# Designing a minibinder against Rpo11

The target is DNA-directed RNA polymerase subunit Rpo11 from the Asgard group.

Target sequence: MQINILKQEKGYIKFNIRATDPHTLFNLLREELLKDTEVDFAGYWRDESFYESVVFQVKMKKKTGDPVVSINSALERLEQQSKEFVDLCKAKIE

Starting binder sequence: SSAARYRFAQILALRALLAISTKGKDAGKARSLLKQLKEVVSEMPPEEAENFDEAIERIEKMLAAN

Modelled complex:
Amino acid sequence: MQINILKQEKGYIKFNIRATDPHTLFNLLREELLKDTEVDFAGYWRDESFYESVVFQVKMKKKTGDPVVSINSALERLEQQSKEFVDLCKAKIE
Amino acid sequence: SSAARYRFAQILALRALLAISTKGKDAGKARSLLKQLKEVVSEMPPEEAENFDEAIERIEKMLAAN
């Protein structure tokens, strides 16, 4: 997995990310971001220049909003959901 | 499940890369996330674990940079 920041300005970020099976992760991230009332748009598209590469963008409703904060919060929620599932599997009763 | 573990590792890697790559760089957060990533990856089959080699190497290089 590799990330490159293409643009970062007030209320907006655009980055390239290369990862194995990128659509599943970025569909989850997009859906989680769209739950954030401060987010105007979240979306991604395939970057045909690279294998398994997408360009992801987030635009805030207000330029005072920070898309990095919204992305981190969304990822923390997804991480917690995934961690709870992993912990449940480890703790299953025989 | 192995699928949930793999997803968890992907999220950790992405969070660590963002922490070190965006404005307001947070090296402490990136170090903590990298440690967690390495622990999860160590539980994977080698075939899965190697998918994270590039991310781990990049995060380590960026953390070592002045």

All structures and binding effects described here are computed, not measured, and may be mistaken.

## The target's N-terminal strand

The first mutant of the binder, L17→D + E43→D, is predicted to be deleterious. In helix 1, L17 lies against target M1 and I3, whereas aspartate keeps only I3 and brings a charge to a nonpolar patch. In helix 2, the shorter D43 loses the salt bridge to target K90. Either change could be responsible, and the starting design remains the incumbent.

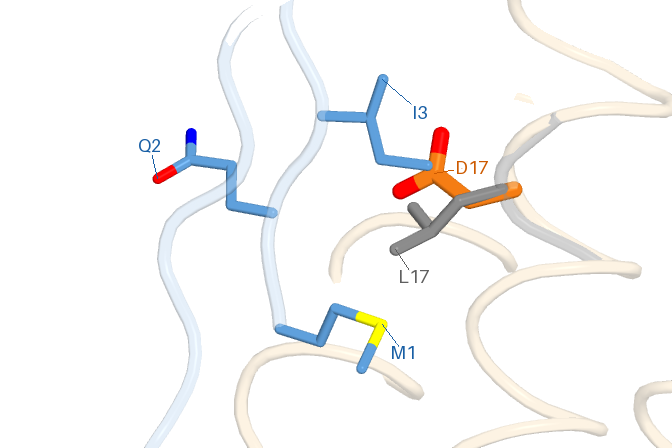
L17→D beside target M1, Q2 and I3, with the old side chain gray, the new one orange and target residues blue. The close-ups each come from a single predicted structure, whose polar contacts are dashed; the text goes by what most predictions agree on, which may be fewer bonds.

With R7→P + L17→F + L18→Y, all in helix 1, predicted affinity falls. F17 trades target M1 for I5, and Y18 leaves target I3 for F15, V68 and I71. Proline gives up the arginine's contacts with target T24 and L28 and may also strain the helix, which could outweigh anything the rings add.

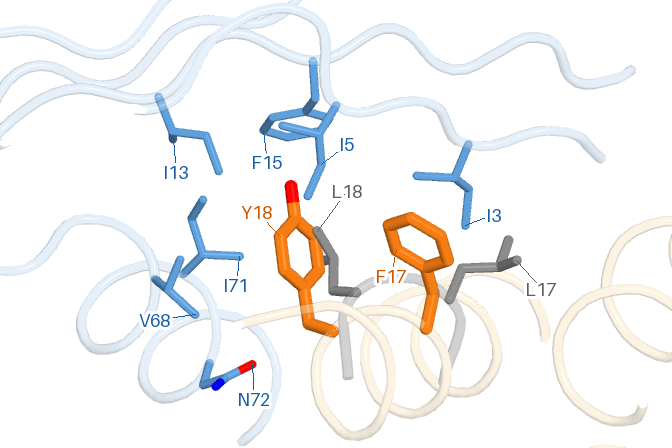
L18→Y and L17→F among target I3, I5, F15, V68 and I71.

S1→M + L17→V + K23→N is predicted to destabilize the complex. The binder's new N-terminal methionine reaches target C89, but the smaller V17 no longer meets target M1. In the loop after helix 1, N23 loses the backbone hydrogen bond to target Q8. The gain at one end of the helix apparently cannot offset the losses toward the other.

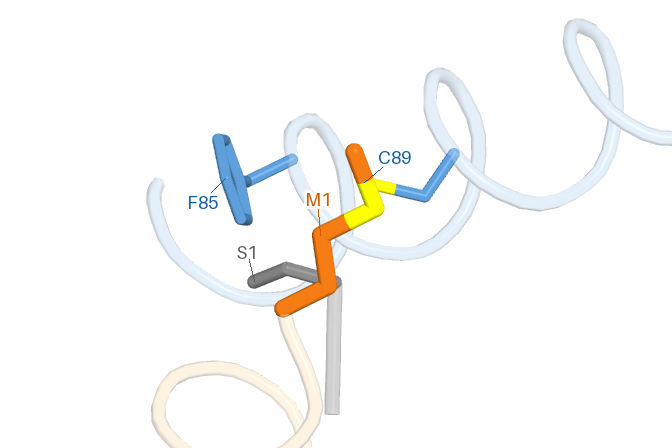
S1→M near target F85 and C89.

In helix 3, A55→L + R58→A is predicted to be deleterious. Leucine finds no partner beyond target M1, which alanine already touches. Meanwhile, binder positions 58 and 54 both lose contact with target Q2, plausibly loosening this helix's hold on the strand.

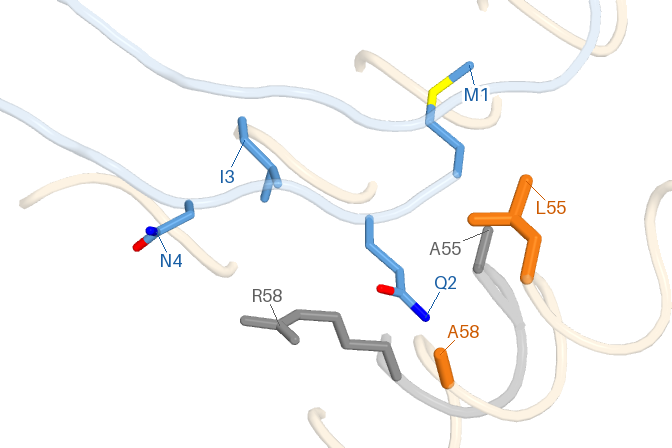
A55→L and R58→A beside target M1 through N4.

K38→R + R58→N is predicted to be beneficial and becomes the incumbent. N58 exchanges contact with target Q2 for a hydrogen bond to the backbone of target M1. Binder E54 does likewise, and binder A13 now rests against that methionine. Position 38, in helix 2, has no lasting target contact with either side chain, so the likelier cause is asparagine, whose short amide suits exposed backbone. Neither mutation is tested alone.

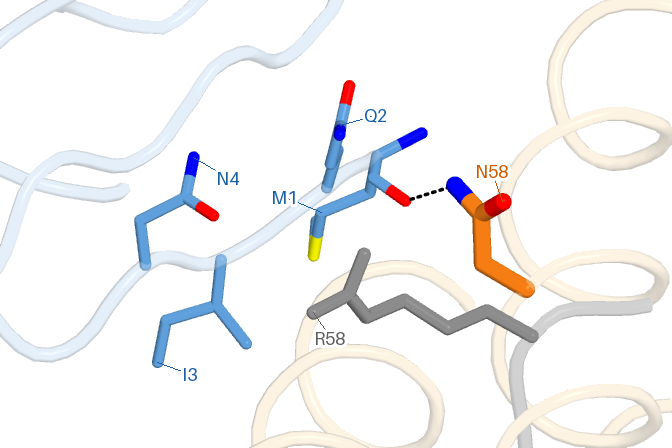
R58→N beside target M1 through N4.

## Helix 1, its loop and the target's helical face

Predicted affinity falls when R15→D + T22→S is added to this incumbent. R15, in helix 1, forms salt bridges with target E76 and E79. Aspartate loses them and puts its own negative charge near target E79, which a new bridge from binder K29 to target E76 does not appear to make up for. Loop residue 22 touches target V68 either way, so the charge reversal is the probable cause.

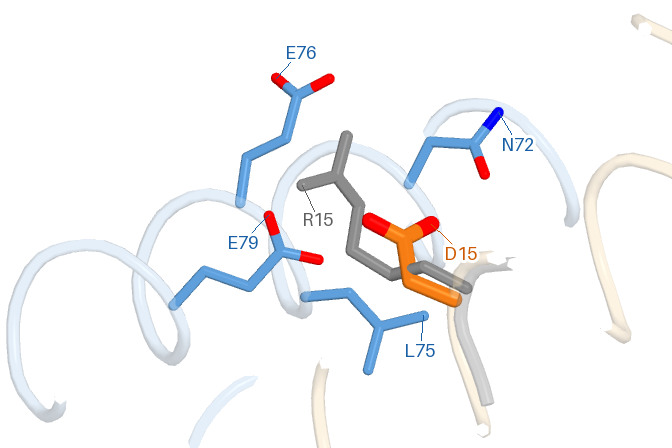
R15→D facing target N72, L75, E76 and E79.

F8→I + T22→S + N51→D is predicted to stabilize the complex greatly, and all three mutations pass into the incumbent. I8 keeps the phenylalanine's contacts with target S82 and K83 but leaves E79. S22 still meets target V68, and position 51, in helix 3, still only grazes target T20.

Farther along helix 1, L14 gains target I17, L18 gains target V68, and R15 makes a hydrogen bond to target N72. The bridge from binder E43 to target K90 disappears. A smaller side chain at position 8 may let the whole helix settle better, but the gain cannot be assigned to one mutation.

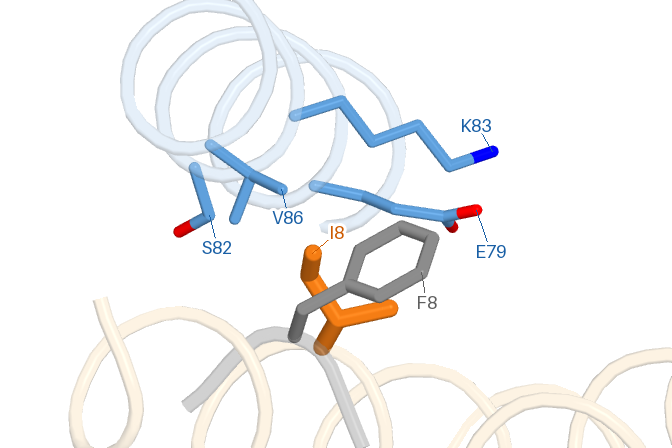
F8→I near target E79, S82, K83 and V86.

I11→H + S22→Y is predicted to be strongly deleterious. Histidine keeps the isoleucine's neighbors, target L75, L78 and E79, while tyrosine retains target V68 and adds Q8. Binder L14 loses target F26, but the contacts alone hardly explain so large an effect. A polar ring may sit poorly against the leucines, or tyrosine may crowd the loop.

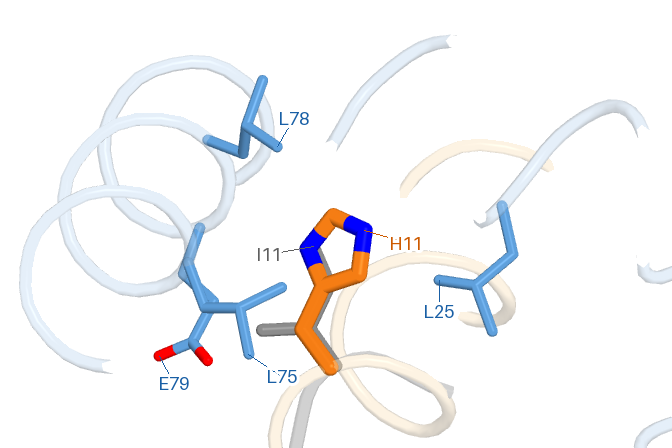
I11→H among target L25, L75, L78 and E79.

For K23→S + A55→L, predicted affinity falls. S23 preserves the loop's backbone hydrogen bond to target Q8 and also bonds through its side chain, but lacks the lysine's packing. L55 still touches target M1, while binder E54 loses both its hydrogen bond there and its salt bridge to target R18. Both mutants containing L55 disturb E54, suggesting that helix 3 has little room for extra bulk.

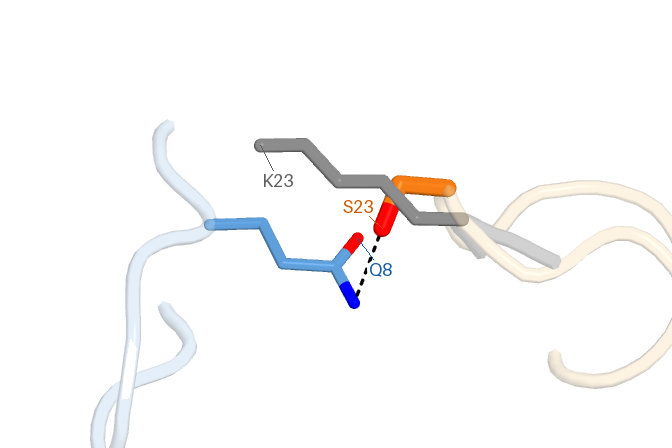
K23→S beside target Q8.

The adjacent helix 1 mutations L12→E + A13→L are predicted to destabilize the complex. L12 rests on target E79, so glutamate here brings like charges together. L13 keeps the alanine's contact with target M1, but binder E54 no longer hydrogen-bonds to that residue. Repulsion and crowding are both plausible causes.

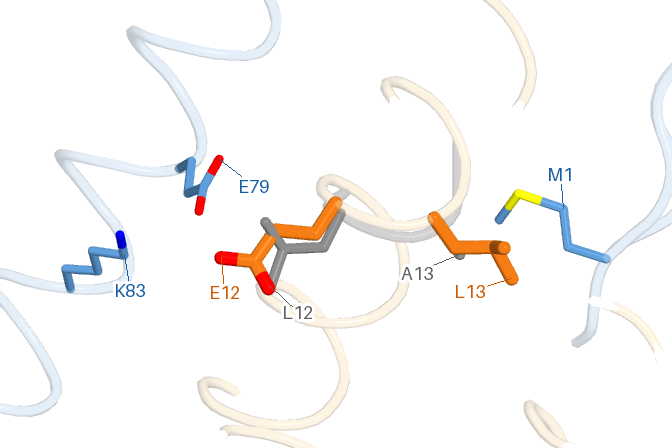
L12→E and A13→L with target M1, E79 and K83.

I8→R + S22→T is predicted to be deleterious. Arginine leaves target S82 and K83 to form a salt bridge with E79, and threonine adds contact with target Q8. However, binder R15 loses its hydrogen bond to target N72, and binder L18 loses target V68 and I71. A new salt bridge seems a poor exchange for the fit of the rest of the helix.

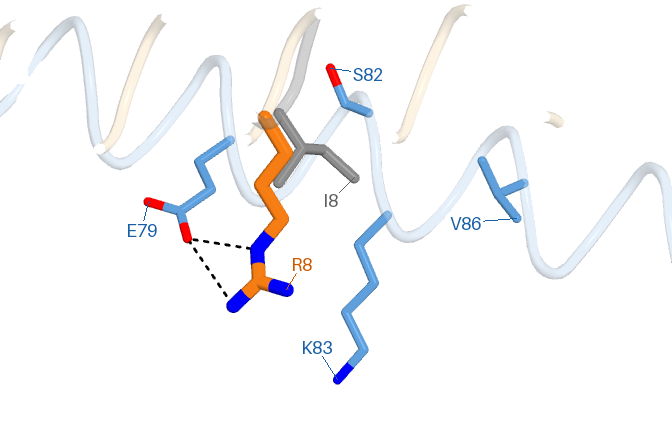
I8→R near target E79, S82, K83 and V86.

Predicted affinity falls with Q10→E + K23→P. Q10, in helix 1, hydrogen-bonds to the backbone of target T20. Glutamate, which lacks the amide's donor group, loses that bond and only brushes the surface near target D21. Proline has no backbone NH and keeps contact with target Q8 without the hydrogen bonds, while binder S21 slips off target I5. This mutant cannot separate the helix effect from the loop effect.

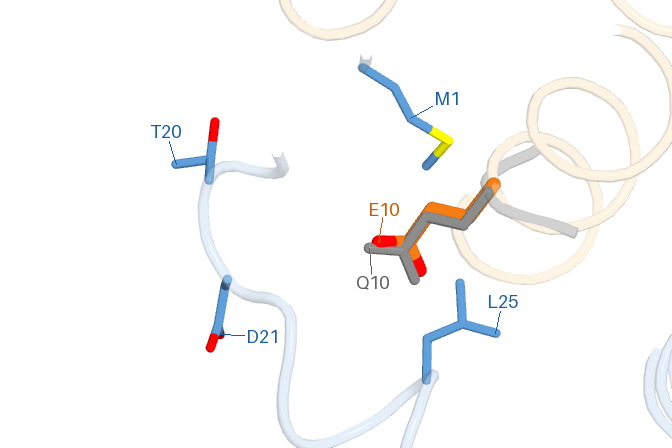
Q10→E near target M1, T20, D21 and L25.

I11→L + R15→M + K23→R is predicted to destabilize the complex. R23 reproduces the lysine's contacts with target Q8, and L11 shifts from target L75 to L25. M15 retains target L75 but loses the salt bridges to E76 and E79 and the hydrogen bond to N72. Together with the aspartate mutant, this suggests that the acidic patch favors a positive charge at position 15.

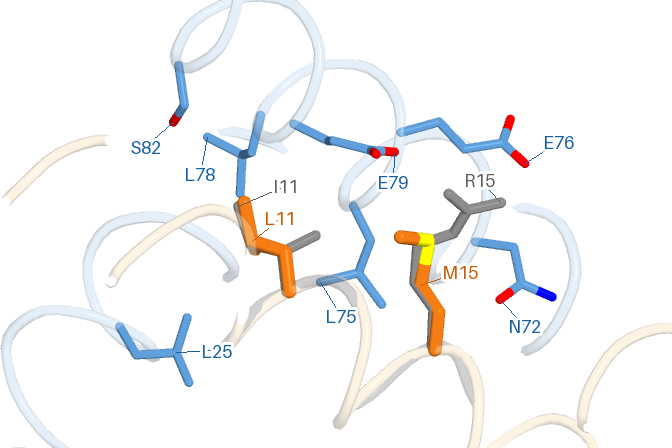
I11→L and R15→M with target L25, N72, L75, E76, L78 and E79.

## Where helix 1 meets the strand

R5→T + S21→A is predicted to be beneficial, and this mutant becomes the incumbent. Position 5, early in helix 1, only skims target V86 before and after. At the other end, A21 lies against target I5 as serine did. No contact is gained, and binder L14 loses target M1, so the contacts do not explain the result. Alanine may help because it favors a helix and offers the isoleucine a nonpolar surface.

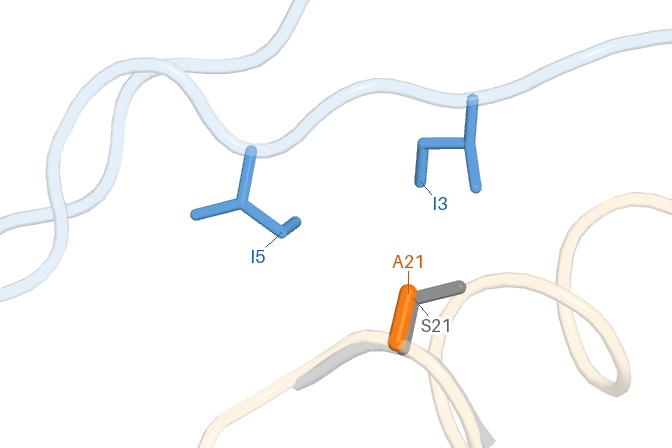
S21→A beside target I3 and I5.

With L17→A + A21→S, predicted affinity falls. S21 still meets target I5, although it undoes a possibly useful mutation. A17 keeps target I3 but loses M1, and binder E54 and N58 lose their hydrogen bonds to that methionine's backbone. Leucine may therefore help hold the target's N-terminus where helix 3 can reach it.

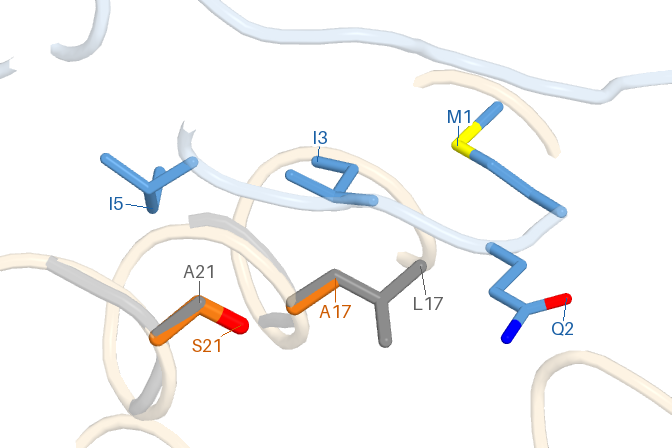
L17→A and A21→S along target M1, Q2, I3 and I5.

The aromatic pair L17→Y + A55→F is predicted to be deleterious. Y17 leaves target M1 to lie along I3, N4 and I5, hydrogen-bonding to the strand's backbone, and F55 adds target I3. In turn, binder L18 loses target I3 and V68, and binder A21 loses target I5. The rings seem to gain their contacts by displacing residues that already fit.

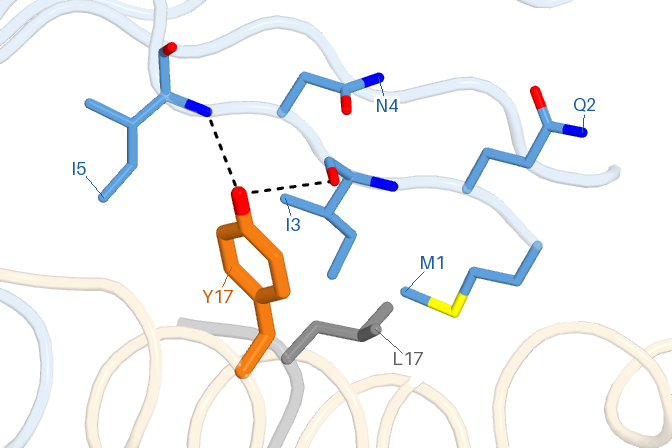
L17→Y along target M1 through I5.

## The rim around target T20 and N72

Y6→Q + K29→N is predicted to be neutral, so the incumbent stays. Y6, in helix 1, only grazes target T20, as K29, in helix 2, does target N72. Neither replacement keeps a stable contact, but there was apparently little to lose.

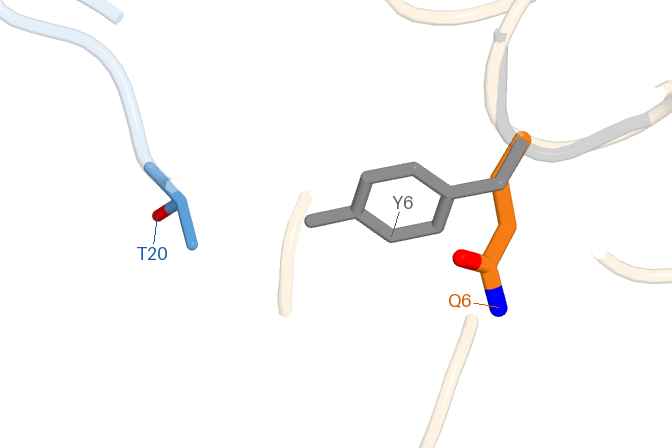
Y6→Q near target T20.

Predicted affinity is essentially unchanged by G24→S + K29→Q, and neither mutation is kept. Loop position 24 has no consistent target partner with either residue, and Q29 is as marginal to target N72 as lysine was.

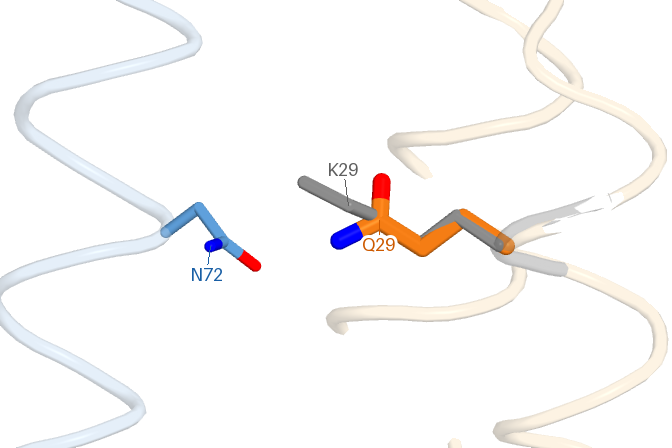
K29→Q near target N72.

Q10→V + D51→T is predicted to be neutral and is not carried forward. Valine loses the hydrogen bond to the backbone of target T20, T51 gives up a faint contact with the same residue, and binder I11 gains target L25. The bond thus appears dispensable or replaceable. The predicted cost of Q10→E + K23→P more likely comes from the added charge or the proline.

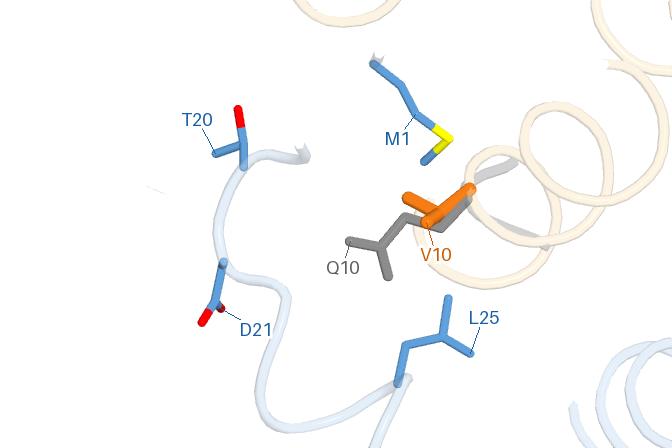
Q10→V near target M1, T20, D21 and L25.

## The whole interface

The best design carries R5→T + F8→I + S21→A + T22→S + K38→R + N51→D + R58→N. Its predicted affinity is far above that of the starting binder, and its interface is modelled with confidence.

Final binder sequence: SSAATYRIAQILALRALLAIASKGKDAGKARSLLKQLREVVSEMPPEEAEDFDEAIENIEKMLAAN

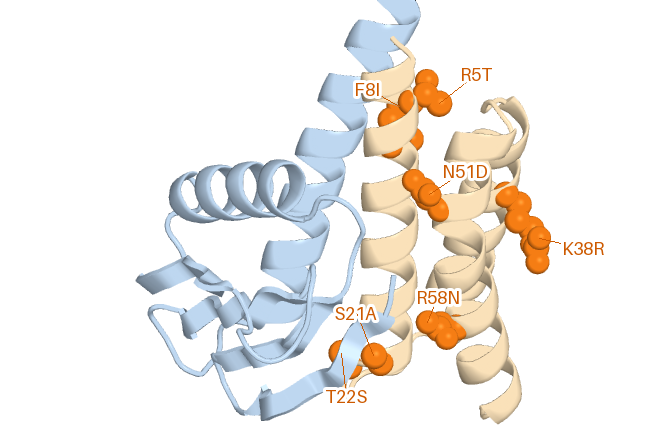
The final complex, with the target pale blue, the binder pale orange and side chains that differ from the start as orange spheres.

The predictions favor a binder whose helix 1 presents aliphatic side chains of modest size: I8 against target S82 and K83, I11 against target L75 and L78, L14 against target I17 and F26, L18 against target I3, V68 and I71, and a small A21 against target I5. They also favor L17 across target M1 and I3. Every replacement there loses the methionine and lowers predicted affinity, although always alongside other mutations.

Around this core, the favored polar contacts are R15 facing target E76 and E79, the K23 backbone bonded to target Q8, and E54 and N58 bonded to the backbone of target M1. Binder positions 6, 10, 24, 29 and 51 appear to tolerate some change.

With the caution that no mutation is tested alone, the predictions argue against acidic residues at binder positions 12, 15 and 17, histidine at 11, proline at 7 or 23, and large side chains at 13, 22 or 55. They favor preserving the fit of helix 1 over adding a ring or salt bridge that disturbs it.